The target was a DUF5659 domain-containing protein from Candidatus Roizmanbacteria.

Target sequence: MENTYRTKDLASAAMLIVKGHPMLQMEREAEICFFIFSSEQECERLSDQFFFGEVLVNARDYYEAMNRLKNKIFSYISYGKSHENTHIKQ

Starting nanobody (VHH), numbered sequentially along the chain: QVQLQESGGGLVQAGGSLRLSCTASGRTYLLFSMGWFRQAPGKEREFVATVSLGSGSTDYADSVKGRFTISRDNAKNTVYLQMNSLKPEDTAVYYCAASIMVYVREEEDFDYWGQGTQVTVSS

In silico complex, binder last:
């Protein structure tokens, strides 16, 4: 039974990082990058709260997390760090 | 912003020991892994060791297993690399690195990098 939380929403992923949920990995399906976190139920709850504007985060921390995720997305799309793109990463 | 500062490098005889330190400052609560890479002259930068800041789980390159130990002190935002039984081939610039991810060992998975500290092992 896998308890991971999977989201394509960059804003939610950045919020989860600031709230102390480390990202386990990224996955690419076609043109979409997904962010994978542990603690499925807690991450889902926080993401729901975030959607309704009920989560407070330090703005500067959120900005930094967003920038780090954007850089990882760019690298992932450019070089392919998924099961389908094995020629440059393992 | 996160800044990483290495210290502890220097010259040591083969068979000797050194301890490197790396202190993180800035928005350190975004960091979930820290580790070390090294680059010898004329070679590509290579993975040495990593530690998960939450669980304390460690990983090492085969070339240093049994000789090097990575550890963390979360209260000081510092990781250490204890290097024992040093060999001339350990001579390199050692770079501290940190990531917003856990269980990483590939260079591109690390988000922040230090300036590097020179380790020279004489024969």
């Amino acid at each position: 039974m896998e308890n991971t939380y999977r989201t394509k929403d960059l804003a939610s992923a950045a919020m989860l990082i600031v709230k102390g949920h480390p990202m386990l990995q990224m996955e690419r399906e076609a043109e979409i990058c997904f962010f994978i976190f542990s603690s499925e139920q807690e991450c889902e709850r926080l993401s729901d709260q975030f959607f309704f504007g009920e989560v407070l985060v330090n703005a500067r921390d959120y900005y930094e997390a967003m920038n780090r995720l954007k850089n990882k997305i760019f690298s992932y799309i450019s070089y392919g760090k998924s099961h389908e793109n094995t020629h440059i990463k393992q | 912003q996160v800044q990483l500062q290495e210290s502890g490098g220097g010259l040591v005889q083969a068979g000797g020991s050194l301890r490197l330190s790396c202190t993180a400052s800035g928005r350190t609560y975004l960091l979930f892994s820290m580790g070390w890479f090294r680059q010898a002259p004329g070679k590509e930068r290579e993975f040495v060791a990593t530690v998960s800041l939450g669980s304390g789980s460690t990983d090492y390159a085969d070339s240093v297993k049994g000789r090097f130990t990575i550890s963390r002190d979360n209260a000081k935002n510092t990781v250490y690399l204890q290097m024992n039984s040093l060999k001339p081939e350990d001579t390199a610039v050692y770079y501290c690195a940190a990531s917003i991810m856990v269980y990483v060992r590939e260079e591109e998975d690390f988000d922040y990098w230090g300036q590097g500290t020179q380790v020279t092992v004489s024969s």

None of these binders was made or assayed, and all structures and binding effects are computed predictions.

In the first trial, F32Q was predicted to be strongly favorable for binding. In CDR1, the phenylalanine had lain against target G20, H21 and P22, whereas the glutamine kept only the loop residue P22. Binder V102 gained a backbone hydrogen bond to target L24, and binder Y112 a hydrogen bond to target R68, so removing the ring may have let CDR3 settle better. This variant became the template, the best design so far, on which the next trial was built and judged.

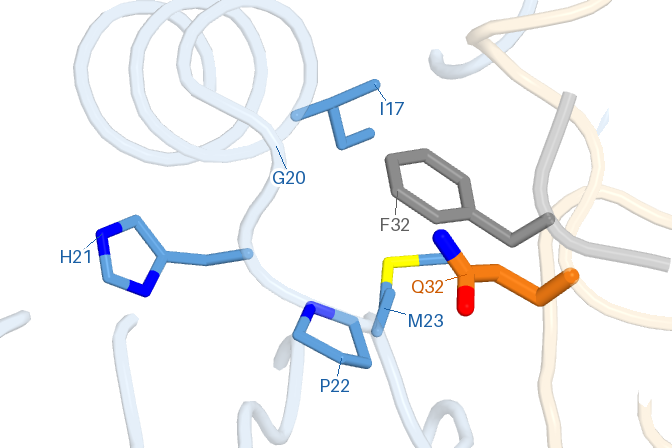
F32Q beside target G20, H21 and P22, with the old side chain in gray, the new one in orange and target residues in blue. Here and below, any dashes link polar atoms that lie close in one sampled model; the discussion ignores those that don't recur across predictions.

For I100V with D111M, much weaker binding was computed. In the template's CDR3, I100 rested against target M23, R68 and K72, and D111 formed salt bridges with the latter two, both on a helix. The variant could not be placed reliably on the target. Lost charge pairing was a plausible cause, although the shorter side chain at 100 could also have contributed.

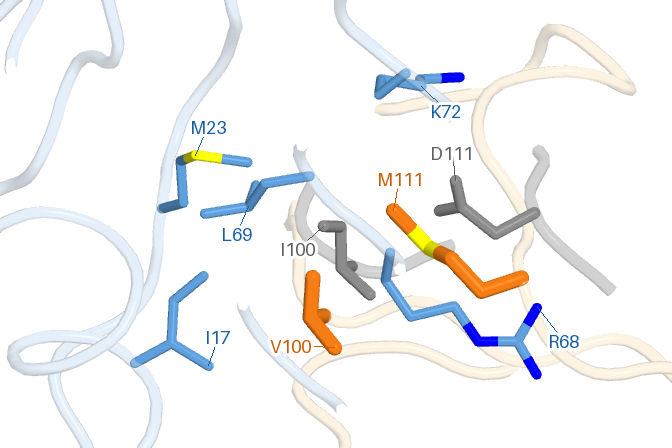
I100V and D111M with target M23, R68, L69 and K72.

With V102Y and E108G, the modelled association deteriorated sharply. The tyrosine still touched target L24 but, unlike the valine, made no backbone hydrogen bond to it, retaining the one to target M23. The glycine gave up the glutamate's contact with target Y79, and the binder shifted in its site. Either CDR3 substitution could have been responsible, and neither was kept.

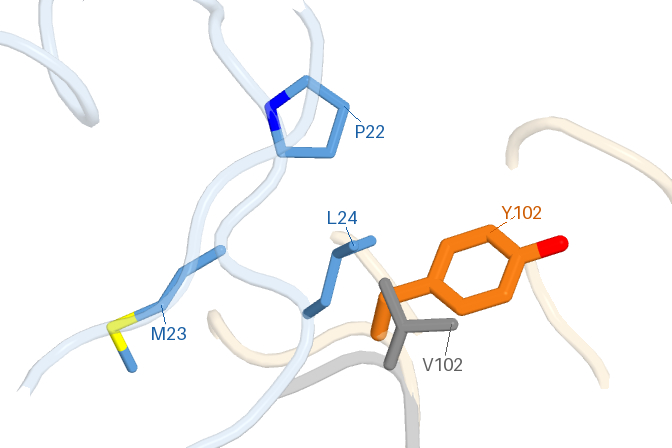
V102Y with target P22, M23 and L24.

Y29S was favorable for predicted binding. The CDR1 tyrosine had leaned on and hydrogen-bonded to target D61, a helix residue that the serine only grazed. However, binder L30 gained contact with target V18 and E64, and binder Y112 formed a hydrogen bond to that same glutamate. The smaller residue perhaps gave its neighbors room in this setting. Y29S joined F32Q in the template.

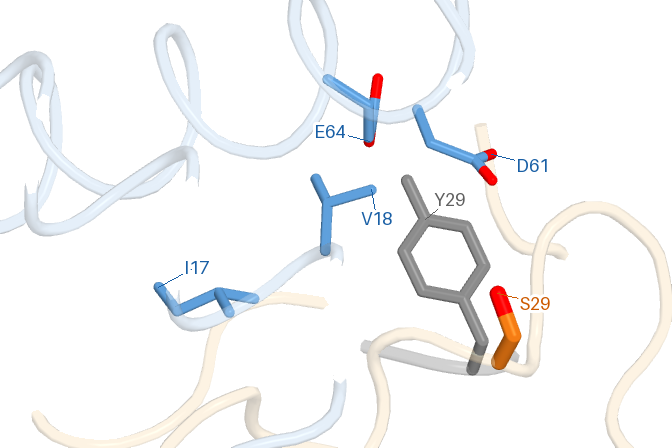
Y29S with target V18, D61 and E64.

The calculations for D59E with D111T gave far weaker binding. Binder D59, in CDR2, had no persistent contact with the target, while binder D111 lay against target R68 and paired with target K72. No dependable binding arrangement emerged for the variant. Suspicion fell on the removal of the charge at 111, though this pair could not establish it.

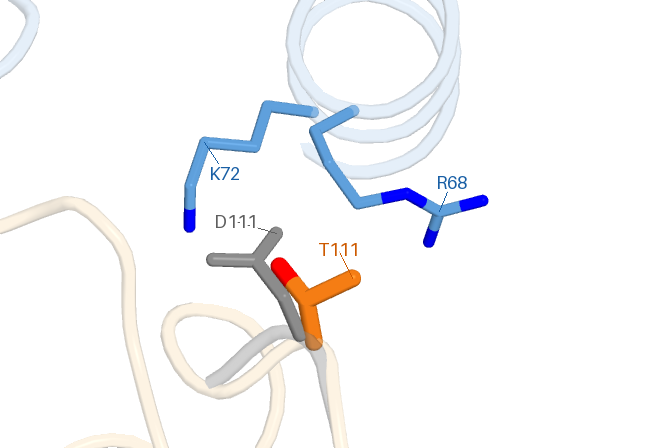
D111T near target R68 and K72, with the variant laid onto the template's pose.

With V102I and D109L, association was predicted to deteriorate greatly. The isoleucine reproduced the valine's contacts with target P22, M23 and L24. The leucine kept the backbone hydrogen bond to target K72 and added side-chain contact there. Nearby, however, binder Y103 lost its backbone bond to target L24, and binder I100 lost touch with target M23. CDR3 seemed to fit less well, but the effect could not be assigned to one substitution.

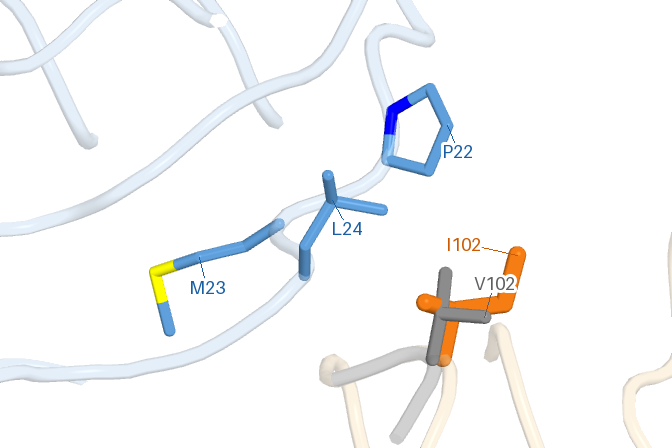
V102I with target P22, M23 and L24.

R27A with E108W was predicted to be roughly neutral for binding. In CDR1, the alanine gave up a salt bridge to target D61 but also removed a positive charge from beside target R60. The tryptophan reached target Y79 and G80, where the glutamate had only skimmed target K72 and S75. A loss and a gain may have cancelled, or both may have mattered little. The template was unchanged.

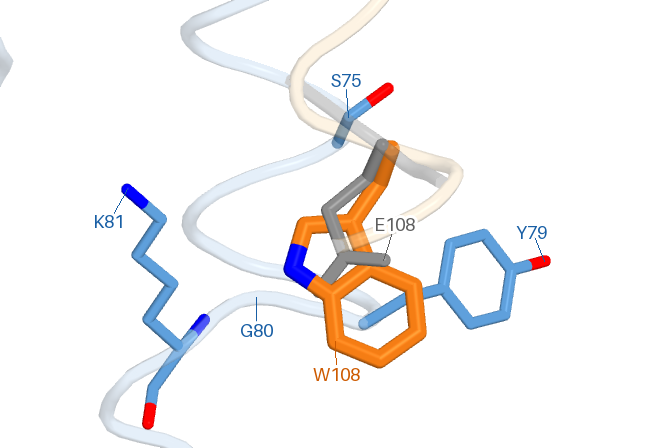
E108W with target S75, Y79, G80 and K81.

For S29F, computed binding was essentially unaltered. The ring lay against target V18 and D61, and binder D111 regained its salt bridge to target R68. Meanwhile, binder L30 lost contact with target V18 and E64, and binder Y112 lost its hydrogen bond to that glutamate. One set of contacts had apparently been traded for another of similar value, and the serine stayed.

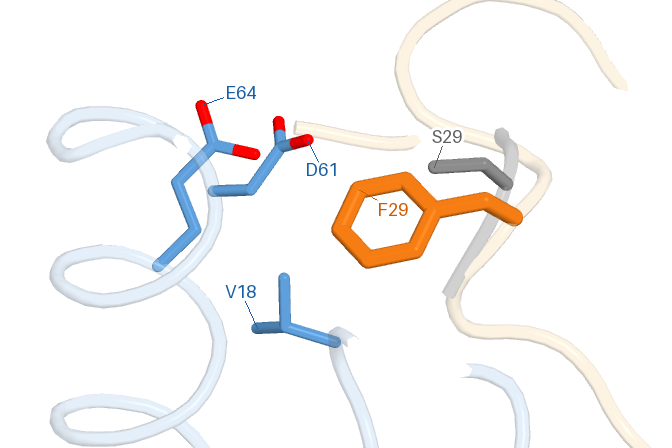
S29F with target V18, D61 and E64.

With F110Q, the modelled association deteriorated severely. Both side chains made only glancing contact with target K72, so direct contacts did not explain the result. Elsewhere, binder I100 lost target M23, binder M101 lost target M26, and binder Y103 lost its backbone bond to target L24. The phenylalanine may have supported the shape of CDR3 from within, a role poorly suited to a polar, flexible glutamine.

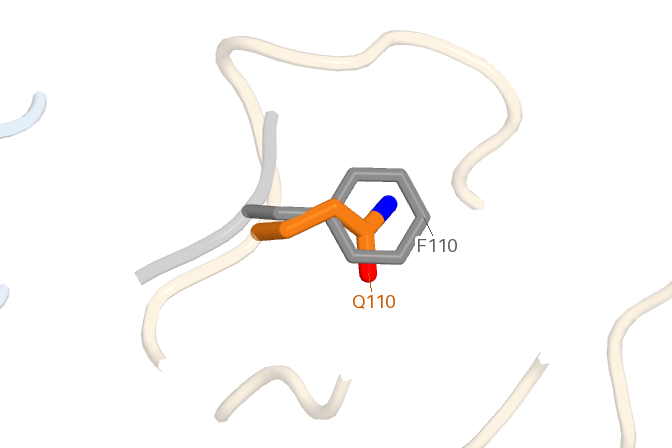
F110Q, with no target residue close enough to be drawn.

S29F with E108V was predicted to be favorable for binding. The phenylalanine touched target D61, and binder R27 gained a salt bridge to target E64. The valine settled against target S75, Y76 and Y79, a helical patch the glutamate had hardly engaged. Because S29F alone had been neutral, the gain pointed to E108V, at least alongside F29. A compact nonpolar side chain plausibly suited the tyrosine rings better than a carboxylate did. Both substitutions entered the template, which retained Q32.

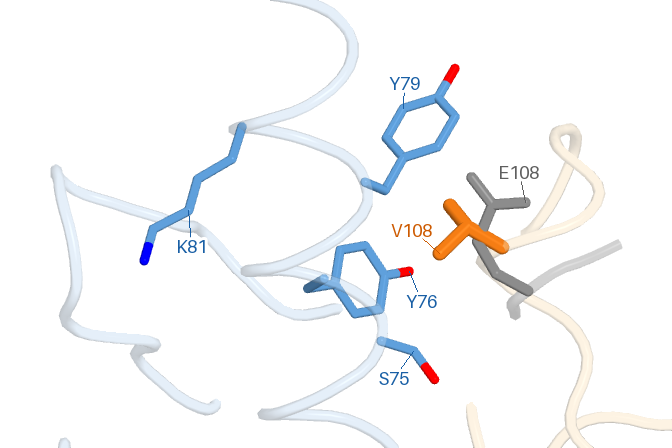
E108V with target S75, Y76 and Y79.

D111Q gave much weaker computed binding. The aspartate had formed salt bridges with target R68 and K72, and with glutamine the position of the binder became uncertain. This substitution isolated position 111. An amide can form hydrogen bonds but cannot balance two positive charges, which suggested that the same missing charge had harmed the earlier methionine and threonine variants.

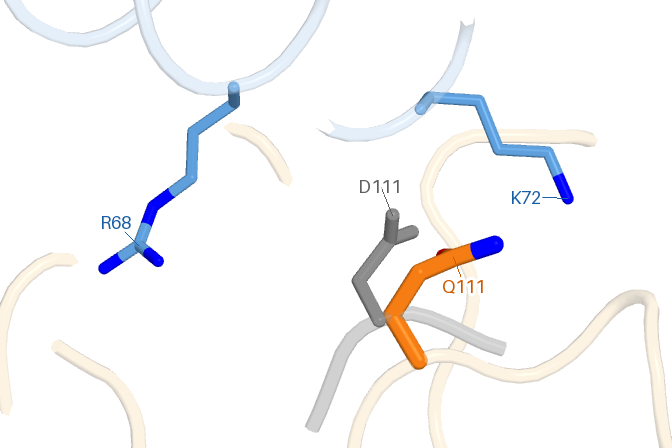
D111Q with target R68 and K72.

With M101S, the predicted association deteriorated. The CDR3 methionine had spanned target M23, the strand residues Q25 and M26, and the helix residue K72. Serine only brushed these residues. It was probably too short and polar to fill the space between strand and helix, and the methionine was retained.

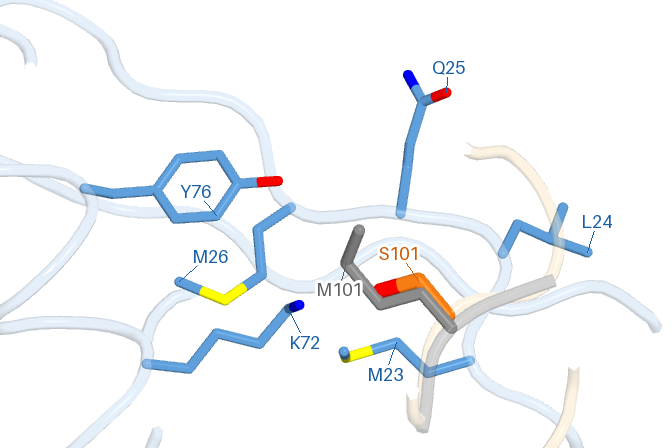
M101S with target M23, Q25, M26 and K72.

F29S was unfavorable for modelled binding. The phenylalanine's contact with target D61 disappeared, the serine made no lasting contact, and binder L30 came away from target A65. Serine had outperformed tyrosine and matched phenylalanine while the binder carried E108, but it fell behind phenylalanine with V108. The preference at 29 therefore appeared to depend on the rest of the binder, and F29 stayed.

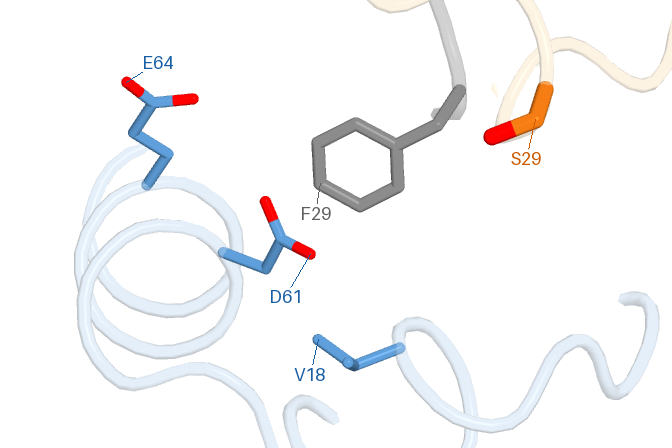
F29S with target V18, D61 and E64.

For D109Y, the computation indicated far weaker binding. The backbone hydrogen bond to target K72 survived, but the aspartate's hydrogen bond to target Y76 gave way to ring contacts with target Y76 and T86. The binder shifted, and its R27 lost the salt bridge to target E64. Together with the earlier variant containing D109L, this suggested that larger, uncharged residues fitted poorly here even when they added contacts.

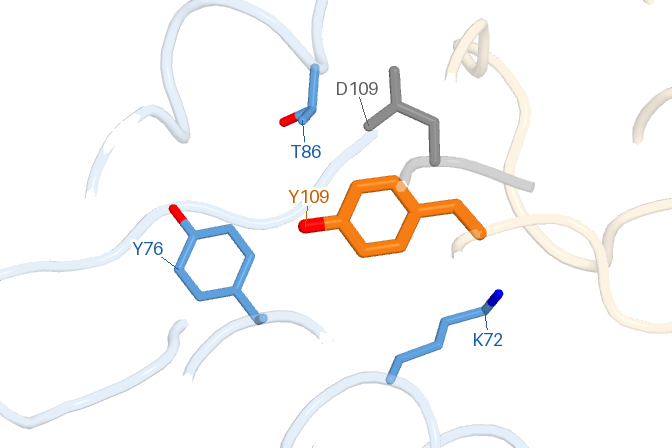
D109Y with target K72, Y76 and T86.

With M101L, the modelled association seemed to hold. Leucine kept the methionine's contacts with target M23, Q25 and K72 and exchanged target M26 for L24. Set beside the serine result, this implied a need for nonpolar bulk rather than for methionine itself. With no clear gain, the template kept M101.

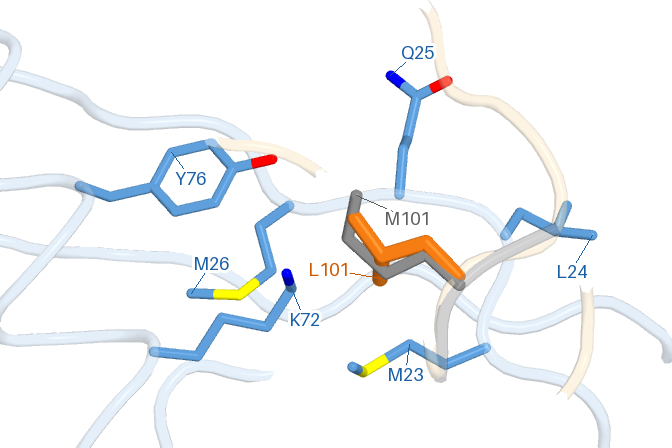
M101L with target M23, L24, Q25, M26 and K72.

Y103Q was approximately neutral for predicted binding. Like the tyrosine, the glutamine rested against target L24 and made a backbone hydrogen bond with it. That bond required no aromatic ring, which may explain the tolerance. The substitution was not carried forward.

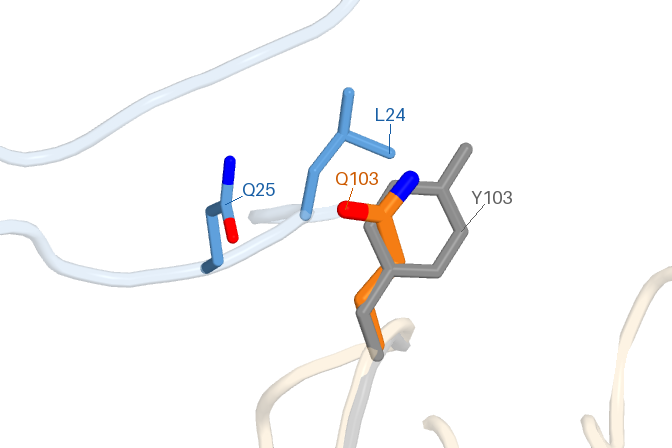
Y103Q with target L24 and Q25.

Y103D produced much weaker computed binding. The aspartate held no stable contact with the target, and binder positions 102 and 103 both lost their backbone bonds to target L24. Binder M101 also lost target M26. A short, charged side chain presumably suited the leucine, and the extended backbone needed to pair with its strand, less well than tyrosine or glutamine had.

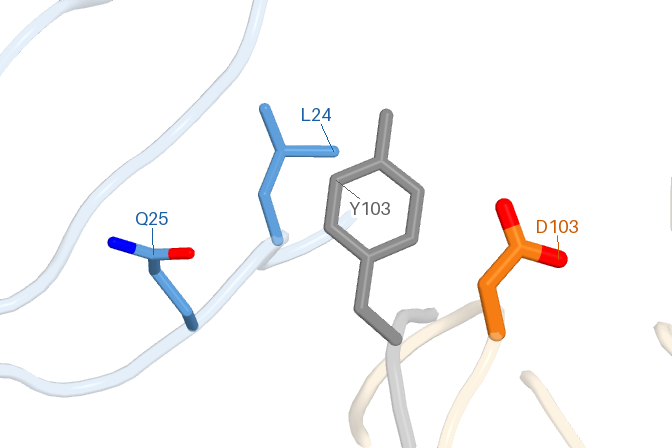
Y103D with target L24 and Q25.

With D111H, association was predicted to deteriorate drastically. Histidine, largely uncharged at neutral pH, could not replace the aspartate's salt bridges to target R68 and K72, and the variant had no well-defined placement. Every replacement tried at 111 had removed the negative charge, and every one had left the complex similarly uncertain.

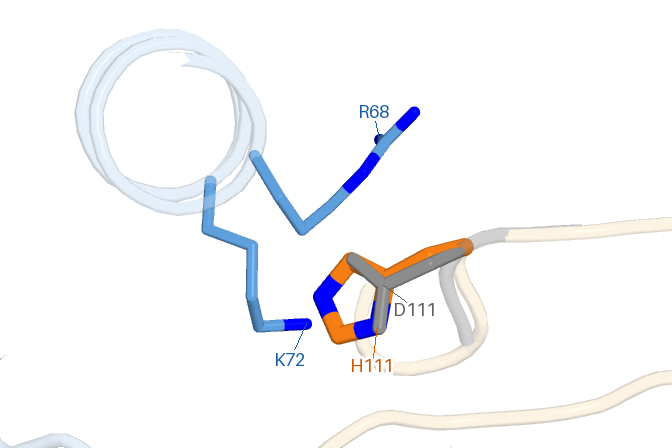
D111H near target R68 and K72, with the variant laid onto the template's pose.

F29L with I100E was predicted to be unfavorable for binding. The leucine did not maintain the phenylalanine's contact with target D61. The glutamate formed a salt bridge to target R68 but gave up the isoleucine's contacts with target M23 and K72, and binder R27 lost its salt bridge to target D61. The new charge pair evidently did not offset these losses, although the two substitutions were not separated. Neither was kept.

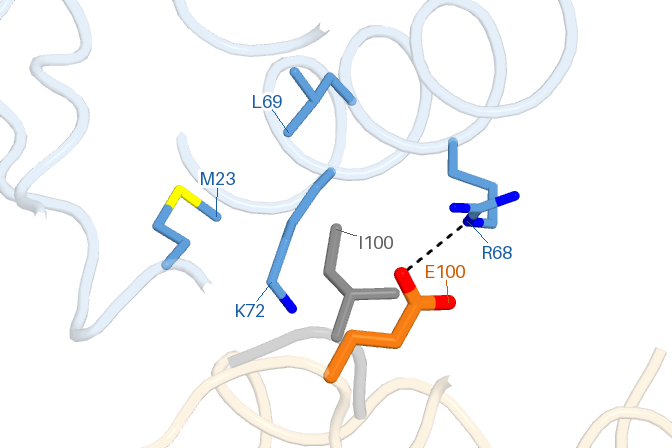
I100E with target M23, R68, L69 and K72.

The best design overall came from the tenth trial and differed from the start by Y29F, F32Q and E108V. Its interface was modelled with confidence, and it was predicted to bind far better than the starting nanobody.

Final sequence: QVQLQESGGGLVQAGGSLRLSCTASGRTFLLQSMGWFRQAPGKEREFVATVSLGSGSTDYADSVKGRFTISRDNAKNTVYLQMNSLKPEDTAVYYCAASIMVYVREEVDFDYWGQGTQVTVSS

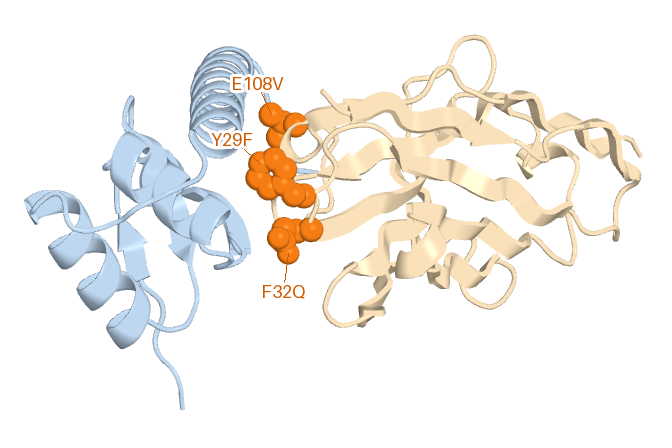
The final complex, with the target in pale blue, the binder in pale orange and side chains that differ from the start as orange spheres.

The predictions favored a binder whose CDR3 joined the target's strand around L24 to the helix carrying R68 and K72. The clearest requirement was aspartate at binder position 111, facing those two basic residues. Binder positions 102 and 103 supplied backbone pairing with target M23 and L24, with valine retained at 102 and either tyrosine or glutamine accepted at 103. Between strand and helix, methionine or leucine served at binder position 101, while isoleucine remained the best-supported choice at 100, where alternatives were tried only in pairs. Further along the helix, the models favored valine at binder position 108 against target S75, Y76 and Y79, followed by the binder's original D109 and F110. In CDR1, they preferred glutamine to phenylalanine at 32, beside target P22, and phenylalanine to serine at 29 once V108 was present.

The changes to avoid, on these predictions, were removing the binder's negative charge at 111, placing serine at 101 or aspartate at 103, introducing a bulky residue at 109, and replacing the ring at 110 with glutamine. Added contacts were generally of little value when they came at the expense of the backbone pairing or the salt bridges to the helix.